# Mutating a minibinder against peptidase M54

The starting design is a 73-residue minibinder that lays two strands and their neighboring loops against bacterial peptidase M54, on a surface made mostly of loops. Every structure and binding outcome described here is computed, not measured.

Target sequence: MPQKTLLLVSVGSPPASLLRDLQDPLAAQMGVAAVVSKTVLPTPAYAFNKDRGQYHCNAIMRRLTPMQEPGQFAVLGISDVDLFVPDSPFVFGEADRESKTAVMSLHRLAQGAASEMLRRRAQVEVVHQAGHLLGLSYCEDPRCVMFFAQTPQDCDRKQLSLCNLCRNELQKLNR

Starting binder sequence: EELKVYFRKDGEEYVADISIERRYGRAVVKQNKVDDPSSSLQPFRIGVSRRYSDEKVVEKVKEYLRRQNIEVL

Structure prediction before any mutation:
Amino acid sequence: MPQKTLLLVSVGSPPASLLRDLQDPLAAQMGVAAVVSKTVLPTPAYAFNKDRGQYHCNAIMRRLTPMQEPGQFAVLGISDVDLFVPDSPFVFGEADRESKTAVMSLHRLAQGAASEMLRRRAQVEVVHQAGHLLGLSYCEDPRCVMFFAQTPQDCDRKQLSLCNLCRNELQKLNR
Amino acid sequence: EELKVYFRKDGEEYVADISIERRYGRAVVKQNKVDDPSSSLQPFRIGVSRRYSDEKVVEKVKEYLRRQNIEVL
Repeated sequence: MPQKTLLLVSVGSPPASLLRDLQDPLAAQMGVAAVVSKTVLPTPAYAFNKDRGQYHCNAIMRRLTPMQEPGQFAVLGISDVDLFVPDSPFVFGEADRESKTAVMSLHRLAQGAASEMLRRRAQVEVVHQAGHLLGLSYCEDPRCVMFFAQTPQDCDRKQLSLCNLCRNELQKLNR
Repeated sequence: EELKVYFRKDGEEYVADISIERRYGRAVVKQNKVDDPSSSLQPFRIGVSRRYSDEKVVEKVKEYLRRQNIEVL
């Protein structure tokens, strides 16, 4: 199977060096070649919900959809703003397999984090979102990258890799 | 057929209605007052295994509520 290419897009002002740090874990853990878009999207004012003080994932993902280029299997936005979906108080990220888009947020991952801790949390979360885009579901093993993290500390407990069950599931999905 | 958990918060009784999204391995929980269904709390999600029985999913929702110091009925 040809290696799948994922477009990474800055949304707002995430550090550019951080986006480059996401490429190797995606290749190593998911077999995905990540390309960082030269286009940077501004802070997504169109997605802001005043009552929540947060940005709606689906609005951002709708803006990401047309950025996909031939040969790319999906687009993933890396943002510095706090995200929500209607059925959750917040999310670290959200993926939609139908539109082949995802978005994740550094906002809560950065709280109380030195730059190395933020880098590690972002690497865990991007691999997690790529897993969803490839068809994996949440895993019950709290050390698996596909575990449903509810706190930044949950992210810290995860490994970058899939557990054996999720790795086997990914291999079946690639058939 | 319907998955529900009853709980008490601030002296009021609530029902949590659970919808399982097995494709993504998660459950979506909507929370309304028993005596006034138009009055609701913020919905939430939890991660669940595709392999969990409905009963196991209900138990996971109860665990989540108990961690919030909520009295599950």

Binder F44 and R45 form backbone hydrogen bonds with target D87, as binder Y24 does with target Y138. Binder R26 and R45 make salt bridges to target E94, and binder R50 to target E169. Each design mutates the best binder so far, called the template.

## Contacts with the target's D87 loop and Q150

What happens with E to P at position 2 and P to G at position 43? Binder E2 makes no lasting contact, while P43 rests against target D87. Predicted affinity increases, and this design becomes the template. P2 also lacks contacts, G43 only grazes the target, and binder Y24 gains a hydrogen bond to the backbone of target R97. Glycine may relax the binder's loop, though neither mutation is tested alone.

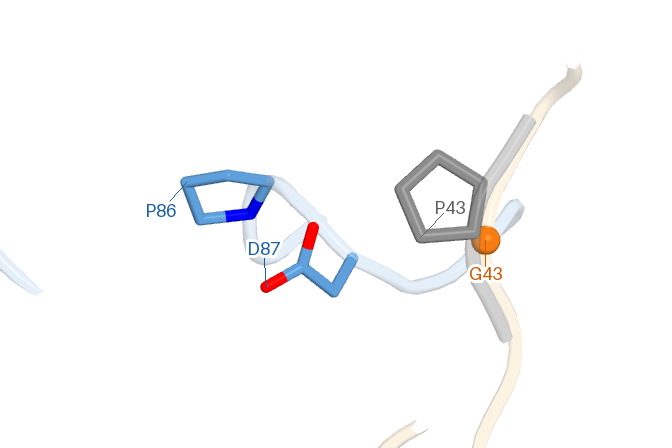
P to G at position 43 beside target P86 and D87, with the old side chain gray, the new one orange and target residues blue. Throughout, dashed lines are the polar contacts of just the one model drawn; some don't hold up in repeat predictions, and the text doesn't count them.

How does Y to R at position 64 fare? This helix tyrosine only brushes target Q150. Predicted affinity decreases sharply, and the binder has no reliable placement. So light a contact does not explain the loss.

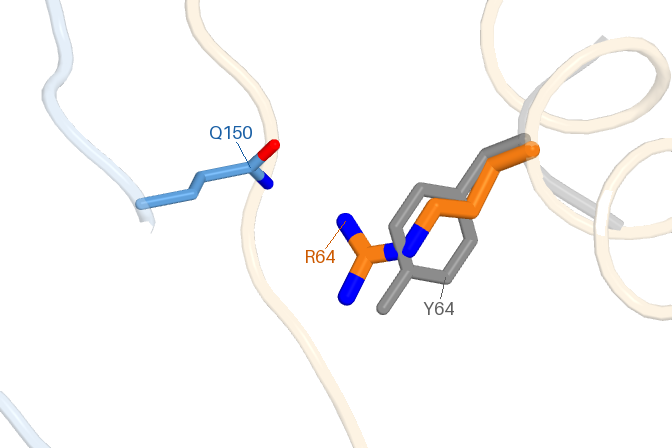
Y to R at position 64 near target Q150, overlaid on the template's pose.

What about Y to I at position 24, K to D at 30, Q to Y at 42 and V to L at 48? Binder Y24 hydrogen-bonds to target R97 and Y138, and Q42 to target R52, P86 and S88. K30 leans on target D87, and V48 skims target Y138. The combination is predicted to diminish binding greatly, leaving the complex uncertain. Lost hydrogen bonds or an acid beside target D87 could be responsible.

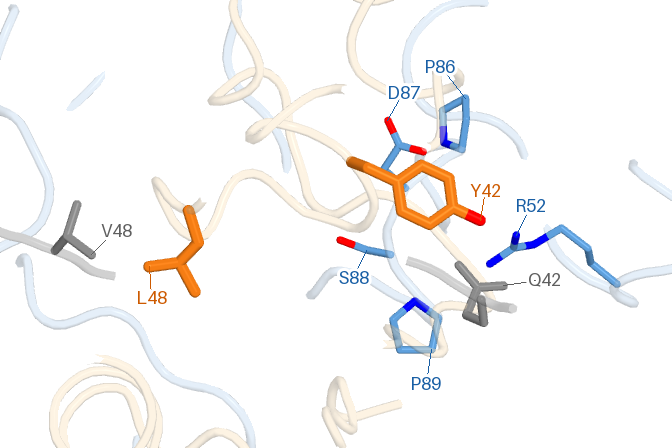
Q to Y at position 42 and V to L at 48, overlaid on the template's pose, with target R52 and P86 through P89.

What follows from K to Y at position 30 and G to V at 43? Binder K30 lies against target D87, and G43 lightly touches the same loop. Predicted affinity decreases steeply, and no dependable pose emerges. The bulkier residues may crowd that loop.

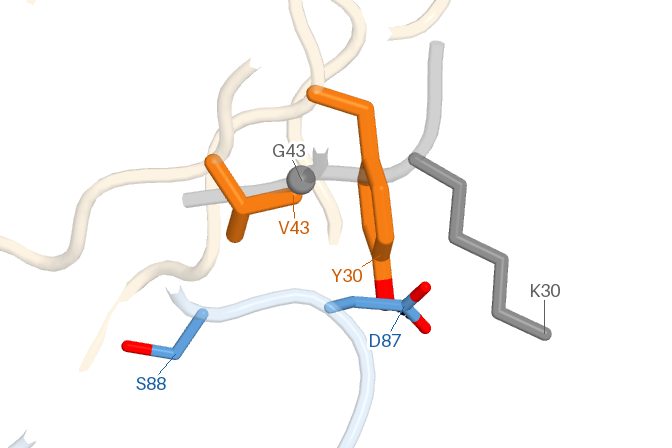
G to V at position 43 and K to Y at 30, with target D87 and S88.

## Contacts around target E94 and E169

How do K to A at position 30 and R to Q at 50 compare with the template? Binder K30 contacts target D87, while R50 meets target S137 and pairs with E169. These mutations are predicted to diminish binding. A30 loses contact and Q50 hydrogen-bonds to target S137, while binder R45 gains a salt bridge to target D87. Those gains may not repay the lost charge pair with target E169.

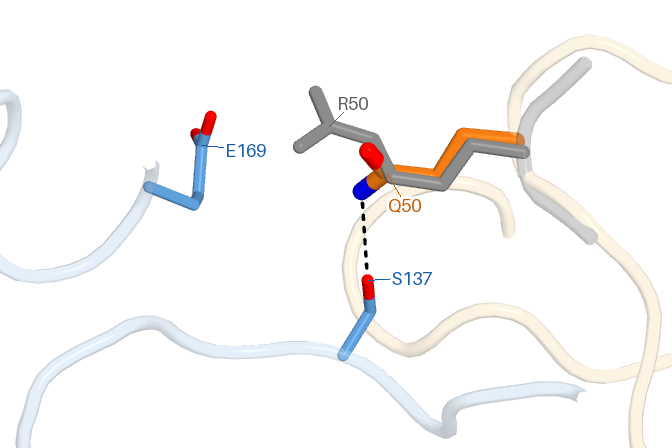
R to Q at position 50, with target S137 and E169.

What do F to R at position 44 and R to Y at 45 do? Binder F44 bonds backbone to backbone with target D87, and R45 engages target E94, F148 and Q150. A large decrease in predicted affinity follows, with no trustworthy pose. Neighboring strand side chains point opposite ways, so the shifted arginine probably cannot replace R45.

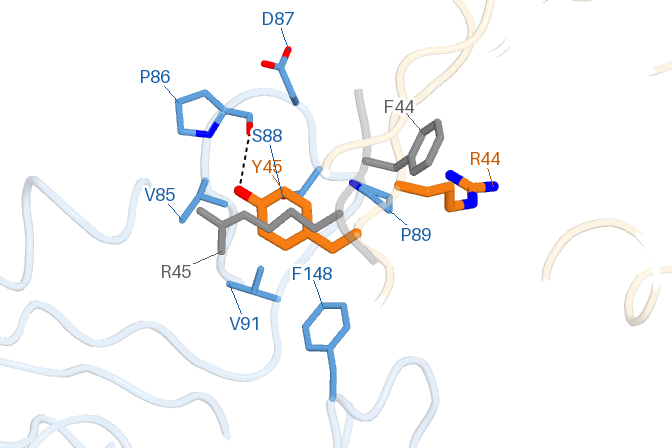
F to R at position 44 and R to Y at 45, with target V85 through P89, V91 and F148.

And R to I at position 23 with R to A at 26? The backbone of binder R23 bonds to target R97, while R26 pairs with target E94 and lies against Y138. Predicted affinity decreases greatly, and the binder's position is unresolved. Removing the R26 salt bridge is a plausible cause, though it is not isolated.

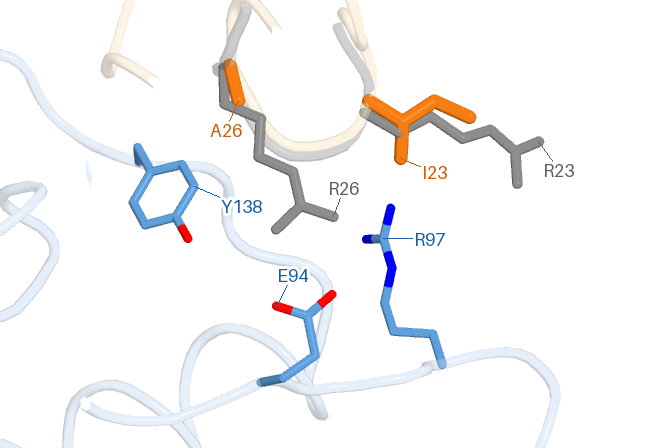
R to I at position 23 and R to A at 26, with target E94, R97 and Y138.

What comes of V to I at position 28 and R to K at 50? Binder V28 sits against target D87, and R50 contacts target S137 and E169. The pair is predicted to boost binding and is carried forward. I28 still meets target D87, and K50 keeps the salt bridge to target E169 without touching S137. Isoleucine may fill the space better, but the contacts show no clear cause.

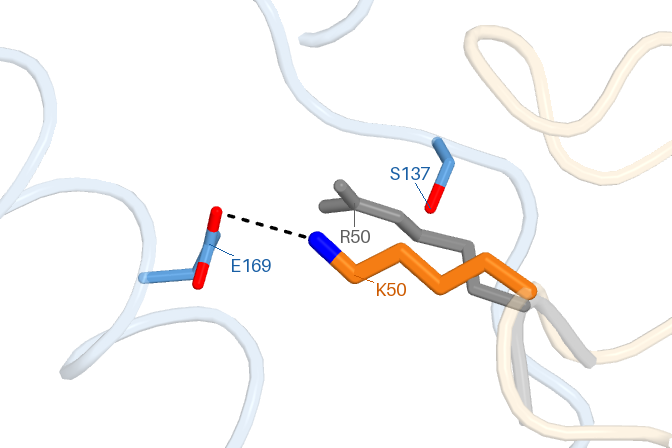
R to K at position 50, with target S137 and E169.

## The binder's strands and flanking loops

What is the effect of Y to R at position 24, R to D at 26, Q to G at 42 and G to P at 43? Binder Y24 holds target R97 and Y138, and R26 pairs with target E94. Q42 bonds to the target's D87 loop, which G43 grazes. Predicted affinity decreases drastically, with no credible pose. Like charges facing target R97 and E94 may contribute.

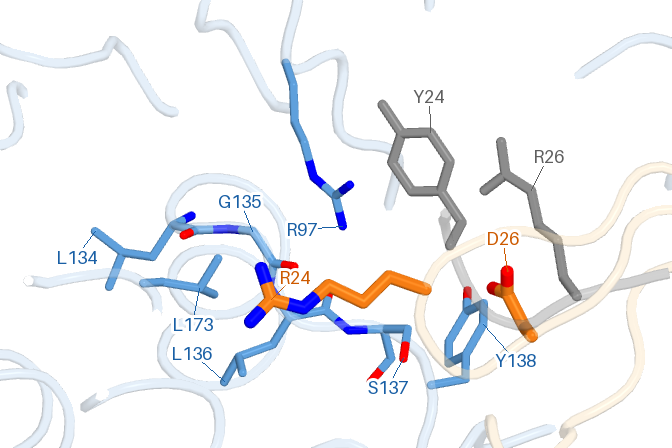
Y to R at position 24 and R to D at 26, overlaid on the template's pose, with target residues including R97 and Y138.

How about R to H at position 22 and R to K at 26? Binder R22 brushes target S137, and R26 contacts target E94 and Y138. Here predicted affinity decreases. H22 makes no lasting contact, and K26 keeps the salt bridge but leaves target Y138. Despite new packing elsewhere, binder Y52 also loses its hydrogen bond to target E140. Arginine's flat end may offer packing at position 26 that lysine cannot.

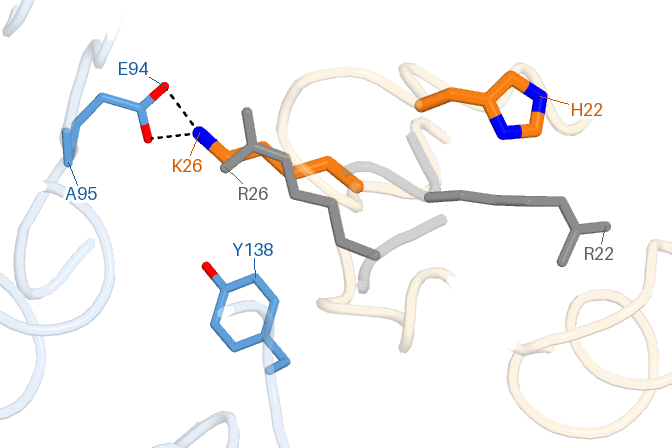
R to K at position 26 and R to H at 22, with target E94, A95 and Y138.

Where do Q to Y at position 42 and I to M at 46 lead? Binder Q42 hydrogen-bonds to target R52, P86 and S88, while I46 skims target F148 and Q150. They are predicted to diminish binding severely, leaving no settled pose. Both designs with Y42 fare this way, suggesting that the ring fits poorly, although both carry other mutations.

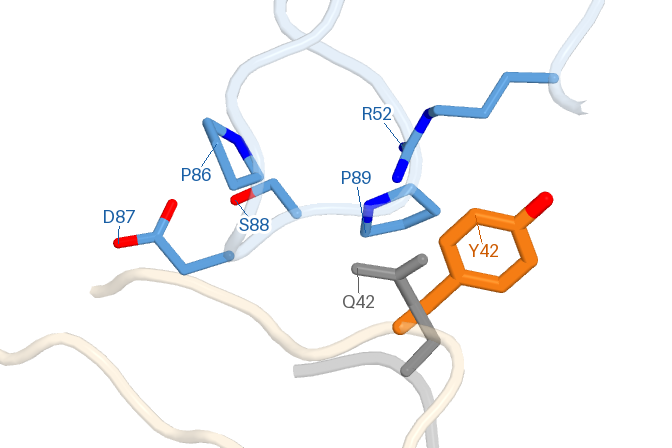
Q to Y at position 42, with target R52 and P86 through P89.

What results from R to E at position 26, K to E at 30, F to L at 44 and G to Y at 47? Binder R26 pairs with target E94, and K30 now has no lasting contact. The F44 backbone bonds to target D87, and G47 grazes target F148. Predicted affinity decreases markedly, and the binder cannot be placed reliably. Repulsion from the acidic surface or crowding by Y47 could explain it.

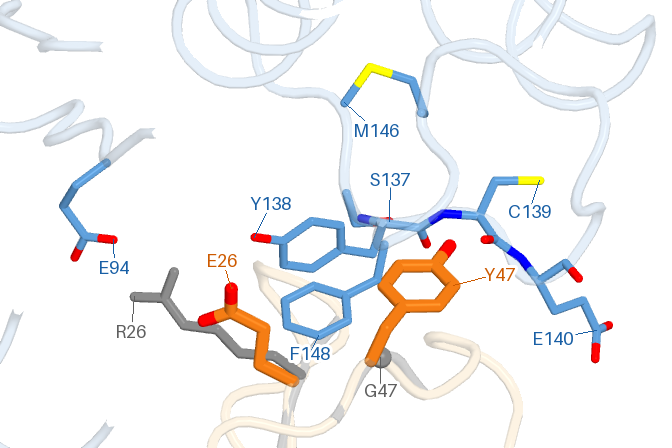
G to Y at position 47 and R to E at 26, overlaid on the template's pose, with target residues including E94, Y138 and F148.

## Loops facing target E140, R97 and P89

What does Y to K at position 52 change? Binder Y52 rests on target E140 and hydrogen-bonds to it. Predicted affinity increases, and K52 joins the template. It forms a salt bridge with target E140, which also gains a backbone hydrogen bond from binder S49 and a salt bridge from binder K60. A positive charge likely suits this acid better than a neutral ring.

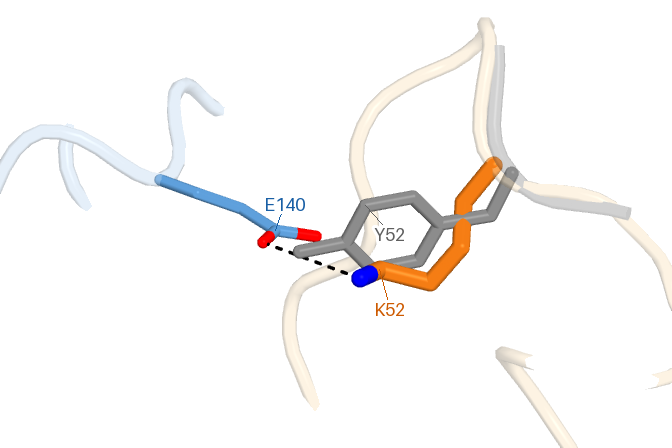
Y to K at position 52, with target E140.

What happens with E to D at position 21, R to E at 23, N to T at 32 and V to K at 34? Only binder R23 has a lasting contact, bonding through its backbone to the like-charged target R97. This set is predicted to boost binding, and all four mutations are kept. E23 retains that bond and adds packing and a salt bridge with target R97, while binder Y24 now touches target H132. The other three still lack contacts, so the charge reversal is the likeliest, though unproven, cause.

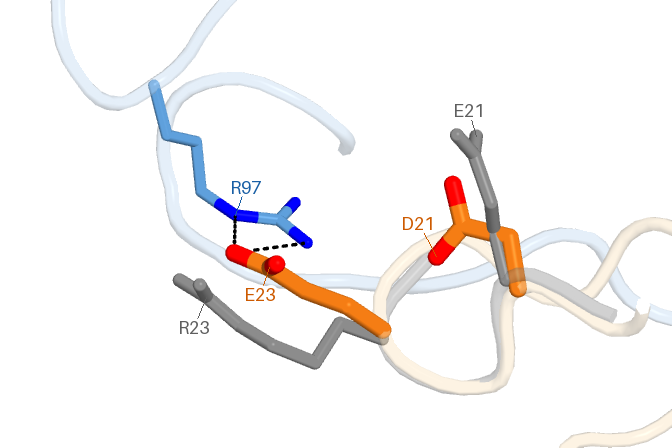
R to E at position 23 and E to D at 21, with target R97.

How do E to R at position 23 and Q to M at 42 fare? Binder E23 pairs with target R97, and Q42 bonds to the backbone of target P86 and S88. Predicted affinity is essentially unchanged, so the template stays. R23 again faces a like charge but pairs with target E98, while M42 trades hydrogen bonds for packing against target R52, S88 and P89. The mutations may each be neutral or may offset one another.

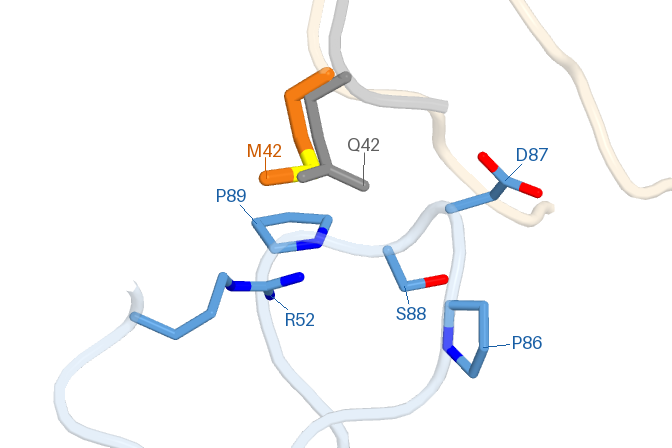
Q to M at position 42, with target R52 and P86 through P89.

## The whole interface

The best design carries P2, D21, E23, I28, T32, K34, G43, K50 and K52. Its modelled interface is confident, and its predicted affinity is far above that of the start.

Its sequence is: EPLKVYFRKDGEEYVADISIDREYGRAIVKQTKKDDPSSSLQGFRIGVSKRKSDEKVVEKVKEYLRRQNIEVL

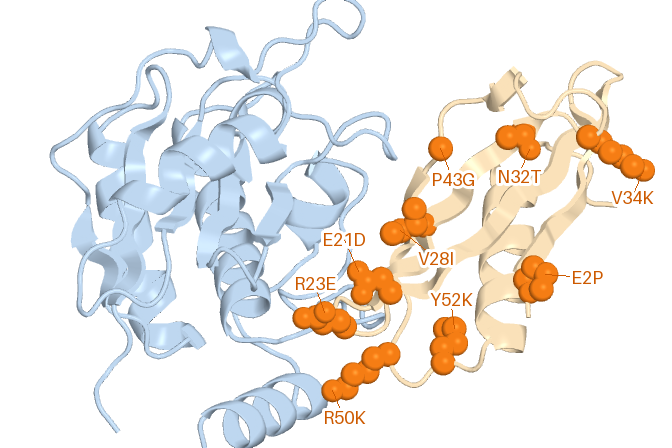
The final complex, with the target pale blue, the binder pale orange and side chains that differ from the start as orange spheres.

The predictions favor positive binder side chains facing the target's acids: arginines at 26 and 45 for target E94, with R45 also reaching target D87; K50 and R51 for target E169; and K52 and K60 for target E140. Beside target R97, glutamate suits binder position 23, although arginine does about as well when accompanied by M42.

They also favor keeping binder Y24 against target R97 and Y138. Along the target's D87 loop, they favor the binder's F44 backbone bond, isoleucine at 28, glycine at 43 and a flexible glutamine or methionine at 42. Arginine at binder position 64 is best avoided. Judging only from combined mutations, so are replacements for Y24, R26 or R45, an acid at 30, tyrosine at 42 and loss of the positive charge at 50.